Designing an antibody against ribonuclease VapC

How can an antibody grip a surface that mixes greasy side chains, charges and exposed backbone? This site on ribonuclease VapC from Chloroflexota, possibly one domain of the protein, presents all three across helices, strands and loops. Covering nonpolar groups is generally favorable, but any polar group buried with them needs a partner to replace water.

Target sequence: MNEVILDTDILSEVLKGKDKAVYEQATAYQTAVGHLTTTTITLMEIVFGLQRRQQQEALTAVLRFVKQGKLIALPFDNRCAILAGELYAKLEGTGQRIGQANTMIAATAVVYQLPLITGNQRHYQRIAGQGYNLTMSNWRES

Starting antibody Fv: VH: EVQLQESGPGLVKPSQSLSLTCTVTGYSIASGAVWNWLRQLPGNKLEWMGYILSDGGTNYNPSLKRRISITRDTSKNQFFLQLNSVTTEDTATYYCARGKQRGRRTLDYWGQGTSVTVSS VL: DIQMTQTTSSLSASLGDRVTISCRASQDVSFLVNWYQQKPDGTVKLLIYYAEELQSGVPSRFSGSGSGTDYSLTISNLDQDDIATYFCQQTLFSPTTFGGGTKLEIK

A model of the two together, with the target as the first chain:
Amino acid sequence: MNEVILDTDILSEVLKGKDKAVYEQATAYQTAVGHLTTTTITLMEIVFGLQRRQQQEALTAVLRFVKQGKLIALPFDNRCAILAGELYAKLEGTGQRIGQANTMIAATAVVYQLPLITGNQRHYQRIAGQGYNLTMSNWRES
Amino acid sequence: EVQLQESGPGLVKPSQSLSLTCTVTGYSIASGAVWNWLRQLPGNKLEWMGYILSDGGTNYNPSLKRRISITRDTSKNQFFLQLNSVTTEDTATYYCARGKQRGRRTLDYWGQGTSVTVSS
Amino acid sequence: DIQMTQTTSSLSASLGDRVTISCRASQDVSFLVNWYQQKPDGTVKLLIYYAEELQSGVPSRFSGSGSGTDYSLTISNLDQDDIATYFCQQTLFSPTTFGGGTKLEIK
């Protein structure tokens, strides 16, 4: 099984463990790959959600997974930032904005050439439909 | 050291199928890298044909999608190209290549290439 | 499909020279450009990825540069082993596509 990037909604569901389809896919993936992969943008969004809800035990567990290499957050480096700026301008110019965070996540997936696992396929299709090398799927679907 | 080697017939008749094998040594094809087929047509025209993932998933060049199949045998550490309904325009040197885990179309190891002529 | 154009199909240089090979994309490819060396016997090596990153084991006399649609490979201190055809590749758009190659000869 090859590495994939988990978008915020999918990683949040993995951490909650309430969606059976997502849980089964994440378990199979972790057994095969040995870790979960996401973006630093998604990590920021997860930490924000946990912190504002004062869920300190869950926050500590997430930070431990990162420190142990069980959750890897791909950095939003210069390559990602440059592509994200170009994508954001192109999407704005065509009336197809998907939000700044989603644009940054998509740029990361394209630069690292990894599939994006997301429930927001409609938004990211606006990028893939223009020919960019962005592949998506959703672990919520059977 | 990772090594890839192509093998198969050098001559194929029009309308038949072209079948090639890539044998990989020094790295398991099940270990998360990406396994590509390419060809070099006359005039130095390199064309990406497709890849197979370590889990068996495939991705093909749209120009070949109806004729191409890429498969693997992890027990032999081999992956395969089949191109159906060939014509003389499929005469090329065929390469297999490894794509990086994070850079599936960035090809860090290549086979030596095998020449295939499509002629009656 | 994205066209990658190497307008110089062949060039000649002397040992020790510095040569620059150009590649132009039909649209902005955001540094997602690789460079490959194909030796006369047909063997191929990755030299540069992401426009300027040197692949492990490649001599530092190879370097890449560029932005937008225009990219270059520079070979300093030209050596006999550098006789080859050089190809650029873009990976931003699907399918990935290659330039037509630039053959380097030593005179």

Nothing here is measured: all structures and outcomes are computed predictions. Residues are numbered sequentially along each chain, not by an antibody convention. Each variant is built on and compared with the current lead, initially the starting antibody.

How does predicted affinity change with light-chain p.Ser30His and p.Phe93Trp?

Result: Predicted affinity falls, and both swaps are dropped. In CDR-L1, Ser30 hydrogen-bonds to target Glu86, whereas histidine only rests against Glu86 and Leu83. In CDR-L3, tryptophan covers target Gly131 and Tyr132 just as phenylalanine does. The lost hydrogen bond is a plausible cost, but the swaps are not tested separately.

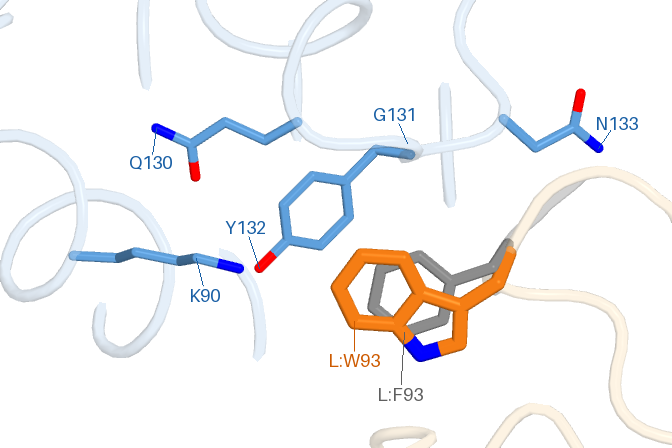
Light-chain p.Phe93Trp near target Gly131 and Tyr132, with the old side chain gray, the new one orange and target residues blue. These views use one predicted model apiece and draw its polar contacts as dashes; the text counts only contacts that most of the models share.

Should we worry that heavy-chain p.Leu53Asn might wreck binding?

Result: No, predicted binding is about the same, and the lead stands. Both side chains at this CDR-H2 position lie against target Asn2. That contact with a polar residue apparently does not require leucine's hydrophobicity.

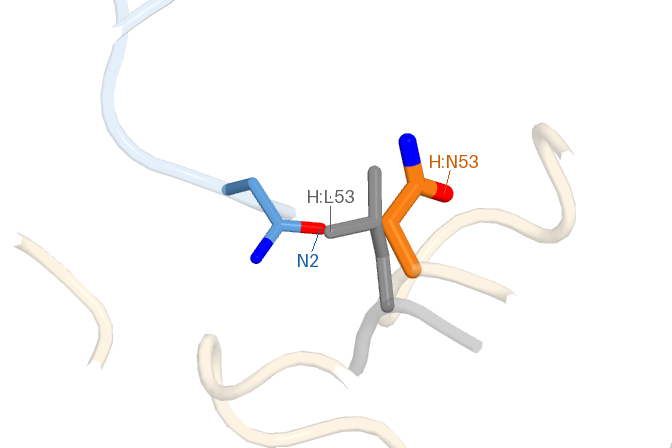
Heavy-chain p.Leu53Asn beside target Asn2.

Does the variant with heavy-chain p.Gly103Asp and light-chain p.Phe93Tyr lose affinity?

Result: Yes, predicted affinity drops sharply, and neither swap is kept. In the lead, Gly103 of CDR-H3 grazes target Tyr112 and Gln113, while Phe93 covers target Gly131 and Tyr132. The variant cannot be placed reliably on the target, so contacts cannot show whether the added charge or hydroxyl is responsible.

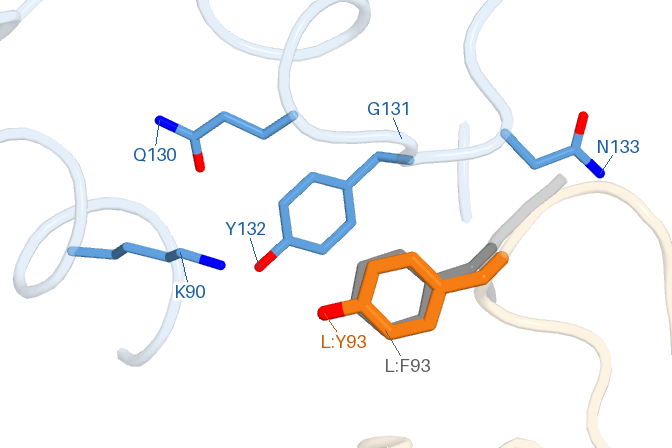
Light-chain p.Phe93Tyr with target Gly131, Tyr132 and Asn133.

What happens to predicted affinity with heavy-chain p.Leu53Phe and light-chain p.Leu92Val?

Result: Predicted affinity falls steeply, so the lead is unchanged. Phe53 still touches target Asn2, but heavy-chain Gly32 loses its backbone hydrogen bond to that residue. In CDR-L3, Val92 keeps leucine's contacts with target Tyr132 and Asn133 but no longer reaches Leu83. Crowding at one spot and a gap at the other could both contribute.

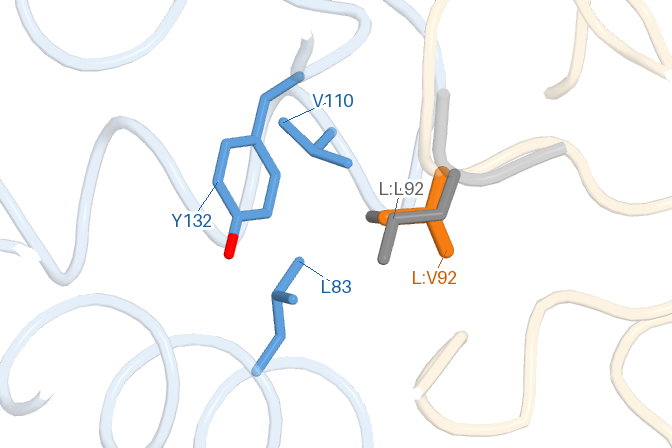
Light-chain p.Leu92Val near target Leu83, Val110 and Tyr132.

Is there reason to fear that heavy-chain p.Arg102Ile harms binding?

Result: Yes, binding is predicted to worsen, and arginine stays. This CDR-H3 residue forms a salt bridge with target Glu3 and lies against Leu114. Isoleucine keeps the Leu114 contact and adds one with Tyr112, but has no charge. The extra packing seemingly cannot repay the lost salt bridge.

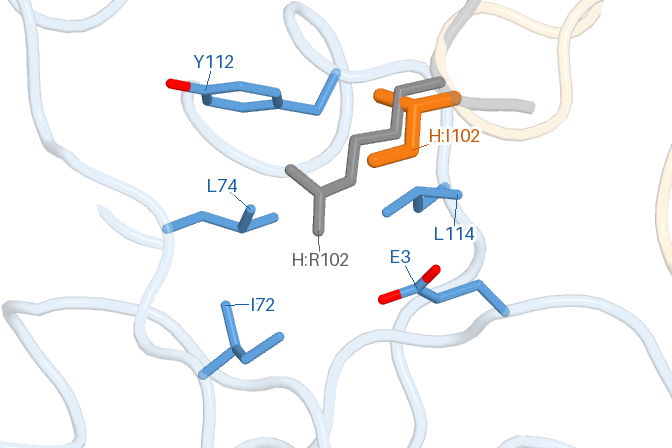
Heavy-chain p.Arg102Ile among target Glu3, Tyr112 and Leu114.

Does the heavy-chain p.Arg105Trp variant lose affinity for the target?

Result: No, it gains predicted affinity and becomes the current lead. The backbone hydrogen bond from this CDR-H3 position to target Gln113 survives, while arginine's hydrogen bond to target Asn133 gives way to ring packing. Heavy-chain Thr106 also gains a hydrogen bond to Gln113. A broad, flat ring may suit the Asn133 surface better than a flexible charged chain.

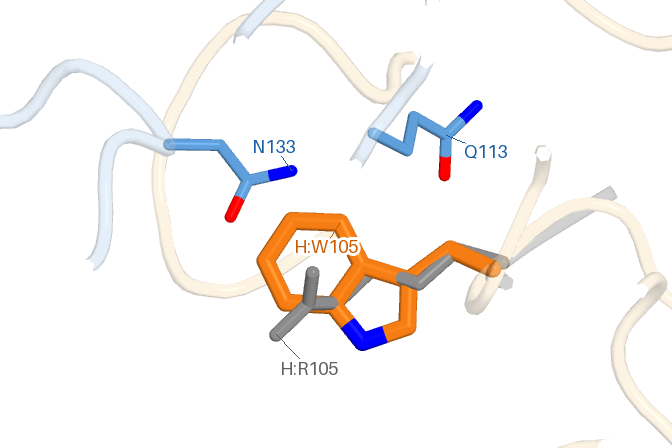
Heavy-chain p.Arg105Trp beside target Gln113 and Asn133.

How does predicted affinity respond to heavy-chain p.Gly103Tyr?

Result: Predicted affinity falls, and the lead stands. Where glycine makes only glancing contact, tyrosine hydrogen-bonds to target Arg79 and packs against Val111 and Tyr112. However, heavy-chain Thr106 loses its bond to target Gln113. The ring may be accommodated at a cost to the rest of this loop.

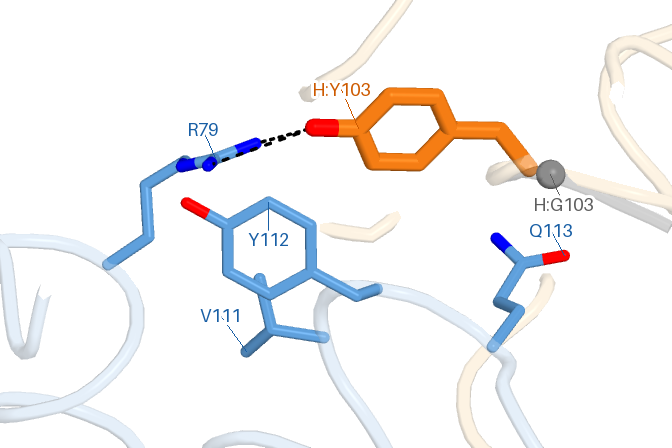
Heavy-chain p.Gly103Tyr with target Arg79, Val111 and Tyr112.

Should we worry about what heavy-chain p.Trp105Tyr does to binding?

Result: No, predicted binding hardly changes, and tryptophan is retained. Tyrosine likewise packs on target Asn133 and keeps the backbone bond to Gln113. Light-chain Thr91 and Phe93 add backbone hydrogen bonds to Asn133 without evident benefit. Either aromatic ring seems to serve.

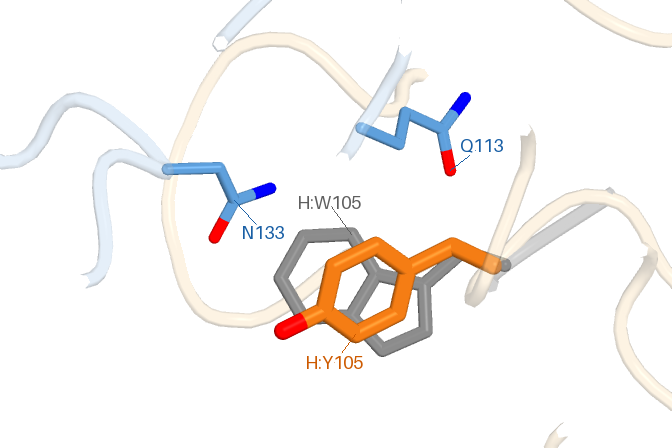
Heavy-chain p.Trp105Tyr beside target Gln113 and Asn133.

Does combining heavy-chain p.Arg104Ile with light-chain p.Ser30Arg and p.Phe93Ile cost affinity?

Result: Yes, predicted affinity drops greatly, and all three are discarded. In the lead, Arg104 hydrogen-bonds to target Gln113 and rests on Pro115, Ser30 bonds to target Glu86, and Phe93 covers target Gly131 and Tyr132. The variant has no dependable modelled arrangement, so the loss cannot be traced to any one of these spots.

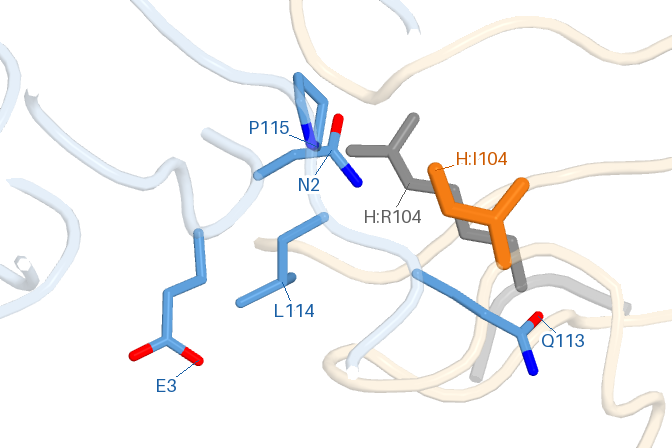
Heavy-chain p.Arg104Ile near target Glu3, Gln113 and Pro115.

What change in predicted affinity follows heavy-chain p.Gly32Tyr with light-chain p.Leu32Phe?

Result: Predicted affinity falls, and the pair is set aside. In CDR-H1, Tyr32 keeps glycine's backbone bond to target Asn2, hydrogen-bonds to the backbone of target Ala32 and Val33, and packs on the latter. In CDR-L1, Phe32 packs on target Val111, which leucine only brushes. These gains do not explain the decline, though heavy-chain Thr106 again loses its bond to target Gln113.

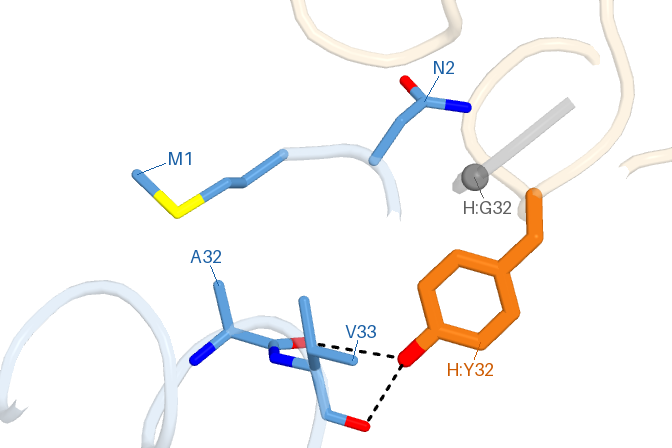
Heavy-chain p.Gly32Tyr with target Asn2, Ala32 and Val33.

Should we fear for binding when heavy-chain p.Gly103Tyr is paired with p.Thr106Asn?

Result: No, binding is predicted to improve, and both swaps enter the lead. Unlike glycine, Tyr103 hydrogen-bonds to target Arg79, packs on Tyr112 and forms a backbone-to-backbone bond with it. Asn106 takes over threonine's bond to target Gln113. Since tyrosine alone is unfavorable, asparagine makes the difference in this setting, perhaps by reaching Gln113 with the ring in place. Its effect without tyrosine is untested.

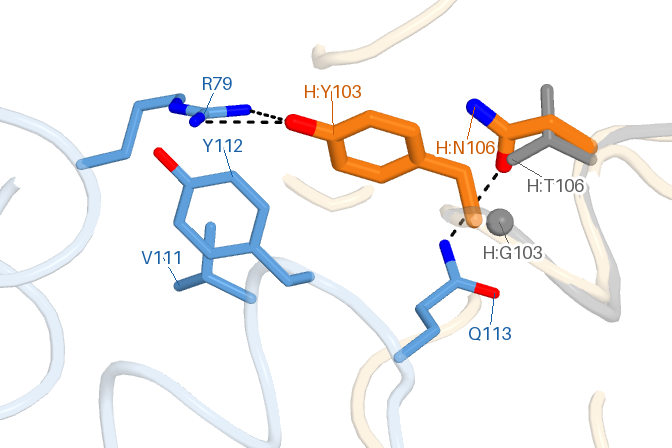
Heavy-chain p.Gly103Tyr and p.Thr106Asn with target Arg79, Tyr112 and Gln113.

Does the variant carrying heavy-chain p.Ser54Gly and p.Lys100Pro plus light-chain p.Leu32Phe lose affinity?

Result: No, it gains predicted affinity, and all three carry forward. In CDR-H2, Gly54 gives up serine's side-chain hydrogen bond to target Asn2 but keeps the backbone one. Neither lysine nor proline at position 100 steadily touches the target, though proline might stiffen CDR-H3. Phe32 packs on target Leu83 and Val111, where leucine has no lasting contact. That hydrophobic fit looks useful, but the credit cannot be divided, and Phe32 also appears in an earlier, unfavorable pair.

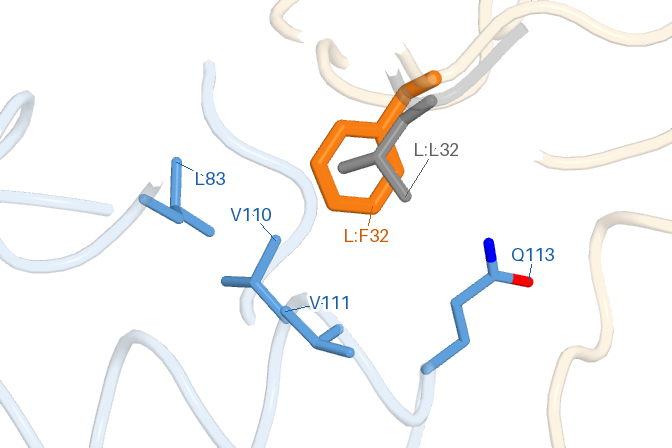
Light-chain p.Leu32Phe near target Leu83, Val110 and Val111.

How is predicted affinity affected by heavy-chain p.Tyr103Leu with light-chain p.Tyr50Val?

Result: Predicted affinity falls sharply, so both tyrosines stay. Leu103 keeps its hold on target Tyr112 and touches Gln113, but loses Val111 and both the hydrogen bond and packing with Arg79. In CDR-L2, Val50 still touches target Arg79. Rings generally lie well against arginine, so removing both may leave it poorly covered.

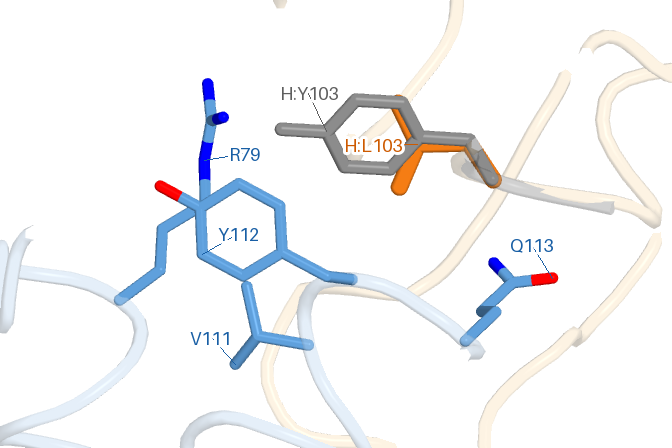
Heavy-chain p.Tyr103Leu with target Arg79, Val111, Tyr112 and Gln113.

Need we worry about heavy-chain p.Val34Asn and p.Tyr103Val together with light-chain p.Tyr50Trp?

Result: Yes, binding is predicted to worsen greatly, and none is kept. In CDR-H1, Asn34 loses valine's faint contact with target Asn2. Trp50 stays on target Arg79 and adds Ile82, but Val103 merely skims target Tyr112 and Gln113, giving up tyrosine's bonds and packing. Light-chain backbone bonds to target Asn133 also disappear. Losing Tyr103 is a shared suspect with the previous variant, though neither isolates it.

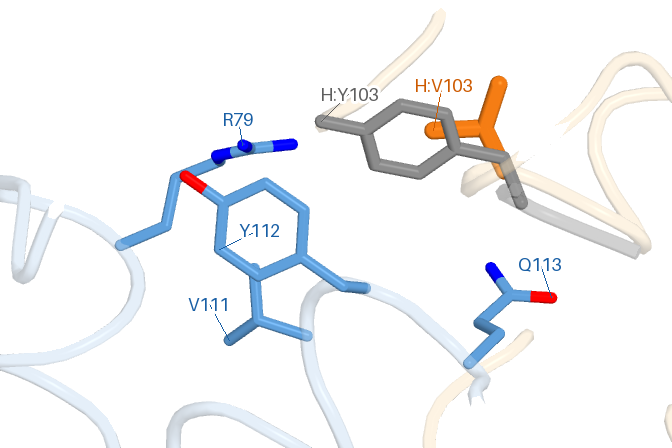
Heavy-chain p.Tyr103Val with target Arg79, Val111, Tyr112 and Gln113.

Does the heavy-chain p.Ala33Gly variant lose affinity for the target?

Result: No, predicted affinity is about preserved, and the lead stands. This CDR-H1 position bonds to target Asn2 through its backbone, which probably makes the methyl group dispensable. Heavy-chain Gly32 loses its own bond to Asn2, while heavy-chain Gln101 picks up contact there.

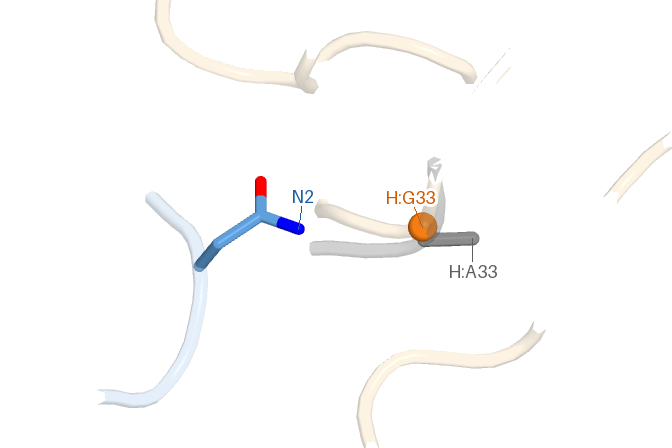
Heavy-chain p.Ala33Gly beside target Asn2.

What does heavy-chain p.Gly32Gln do to predicted affinity?

Result: Predicted affinity holds steady, and glycine remains. Glutamine keeps the backbone bond to target Asn2, packs against it and hydrogen-bonds to the backbone of target Met1 and Glu3. Bonds to a chain end may gain little over those it can make with water.

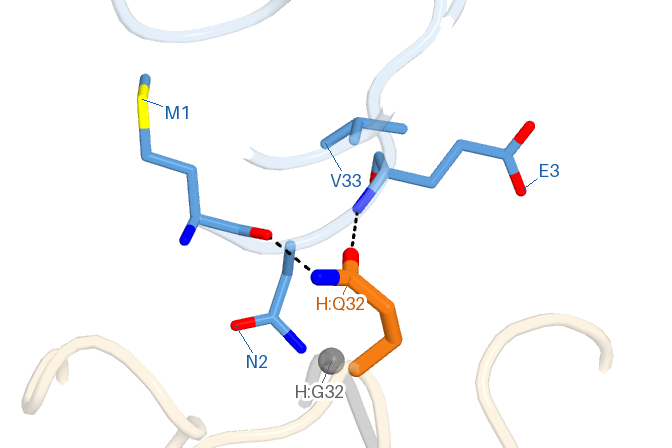
Heavy-chain p.Gly32Gln with target Met1, Asn2 and Glu3.

Should we be concerned that light-chain p.Leu92Thr might weaken binding?

Result: Yes, binding is predicted to worsen, and leucine stays. Threonine retains packing on target Tyr132 and the backbone bond to Asn133, but loses Leu83, as does light-chain Phe32. Valine here also misses Leu83, suggesting that the site needs leucine's longer nonpolar reach.

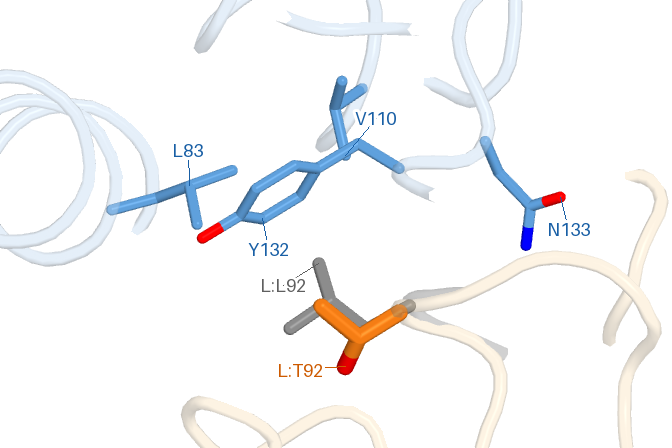
Light-chain p.Leu92Thr near target Leu83, Tyr132 and Asn133.

The best design overall carries heavy-chain p.Ser54Gly, p.Lys100Pro, p.Gly103Tyr, p.Arg105Trp and p.Thr106Asn, with light-chain p.Leu32Phe. It is predicted to bind far better than the start, and its interface is modelled with confidence.

Final sequence: VH: EVQLQESGPGLVKPSQSLSLTCTVTGYSIASGAVWNWLRQLPGNKLEWMGYILGDGGTNYNPSLKRRISITRDTSKNQFFLQLNSVTTEDTATYYCARGPQRYRWNLDYWGQGTSVTVSS VL: DIQMTQTTSSLSASLGDRVTISCRASQDVSFFVNWYQQKPDGTVKLLIYYAEELQSGVPSRFSGSGSGTDYSLTISNLDQDDIATYFCQQTLFSPTTFGGGTKLEIK

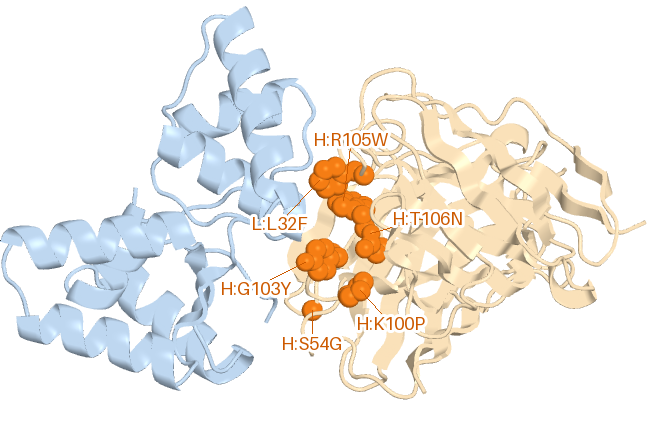
The whole final complex, with the target pale blue, the antibody pale orange and side chains that differ from the start as orange spheres.

For this target, the predictions favor a CDR-H3 that combines charge with rings: heavy-chain Arg102 against target Glu3, and tryptophan or tyrosine at heavy-chain 105 against target Asn133. Heavy-chain Tyr103 on target Arg79, Val111 and Tyr112 is favored when accompanied by Asn106, although the latter's bond to target Gln113 is not evident in the final model. Heavy-chain Arg104 holds target Gln113 and Pro115. Target Asn2 is gripped largely by backbone, and heavy-chain positions 32, 33 and 53 each tolerate a substitution.

On the light chain, the predictions favor Leu92 spanning target Leu83 and Tyr132. The best design also has Ser30 hydrogen-bonding to target Glu86, and rings at light-chain 31, 32, 50 and 93 covering target Ile82, Val111, Arg79 and Tyr132 respectively, though none of these is tested alone. The models argue against removing the Glu3 salt bridge, shortening light-chain 92 or stripping the rings from around Arg79, and against assuming that extra contacts mean tighter binding.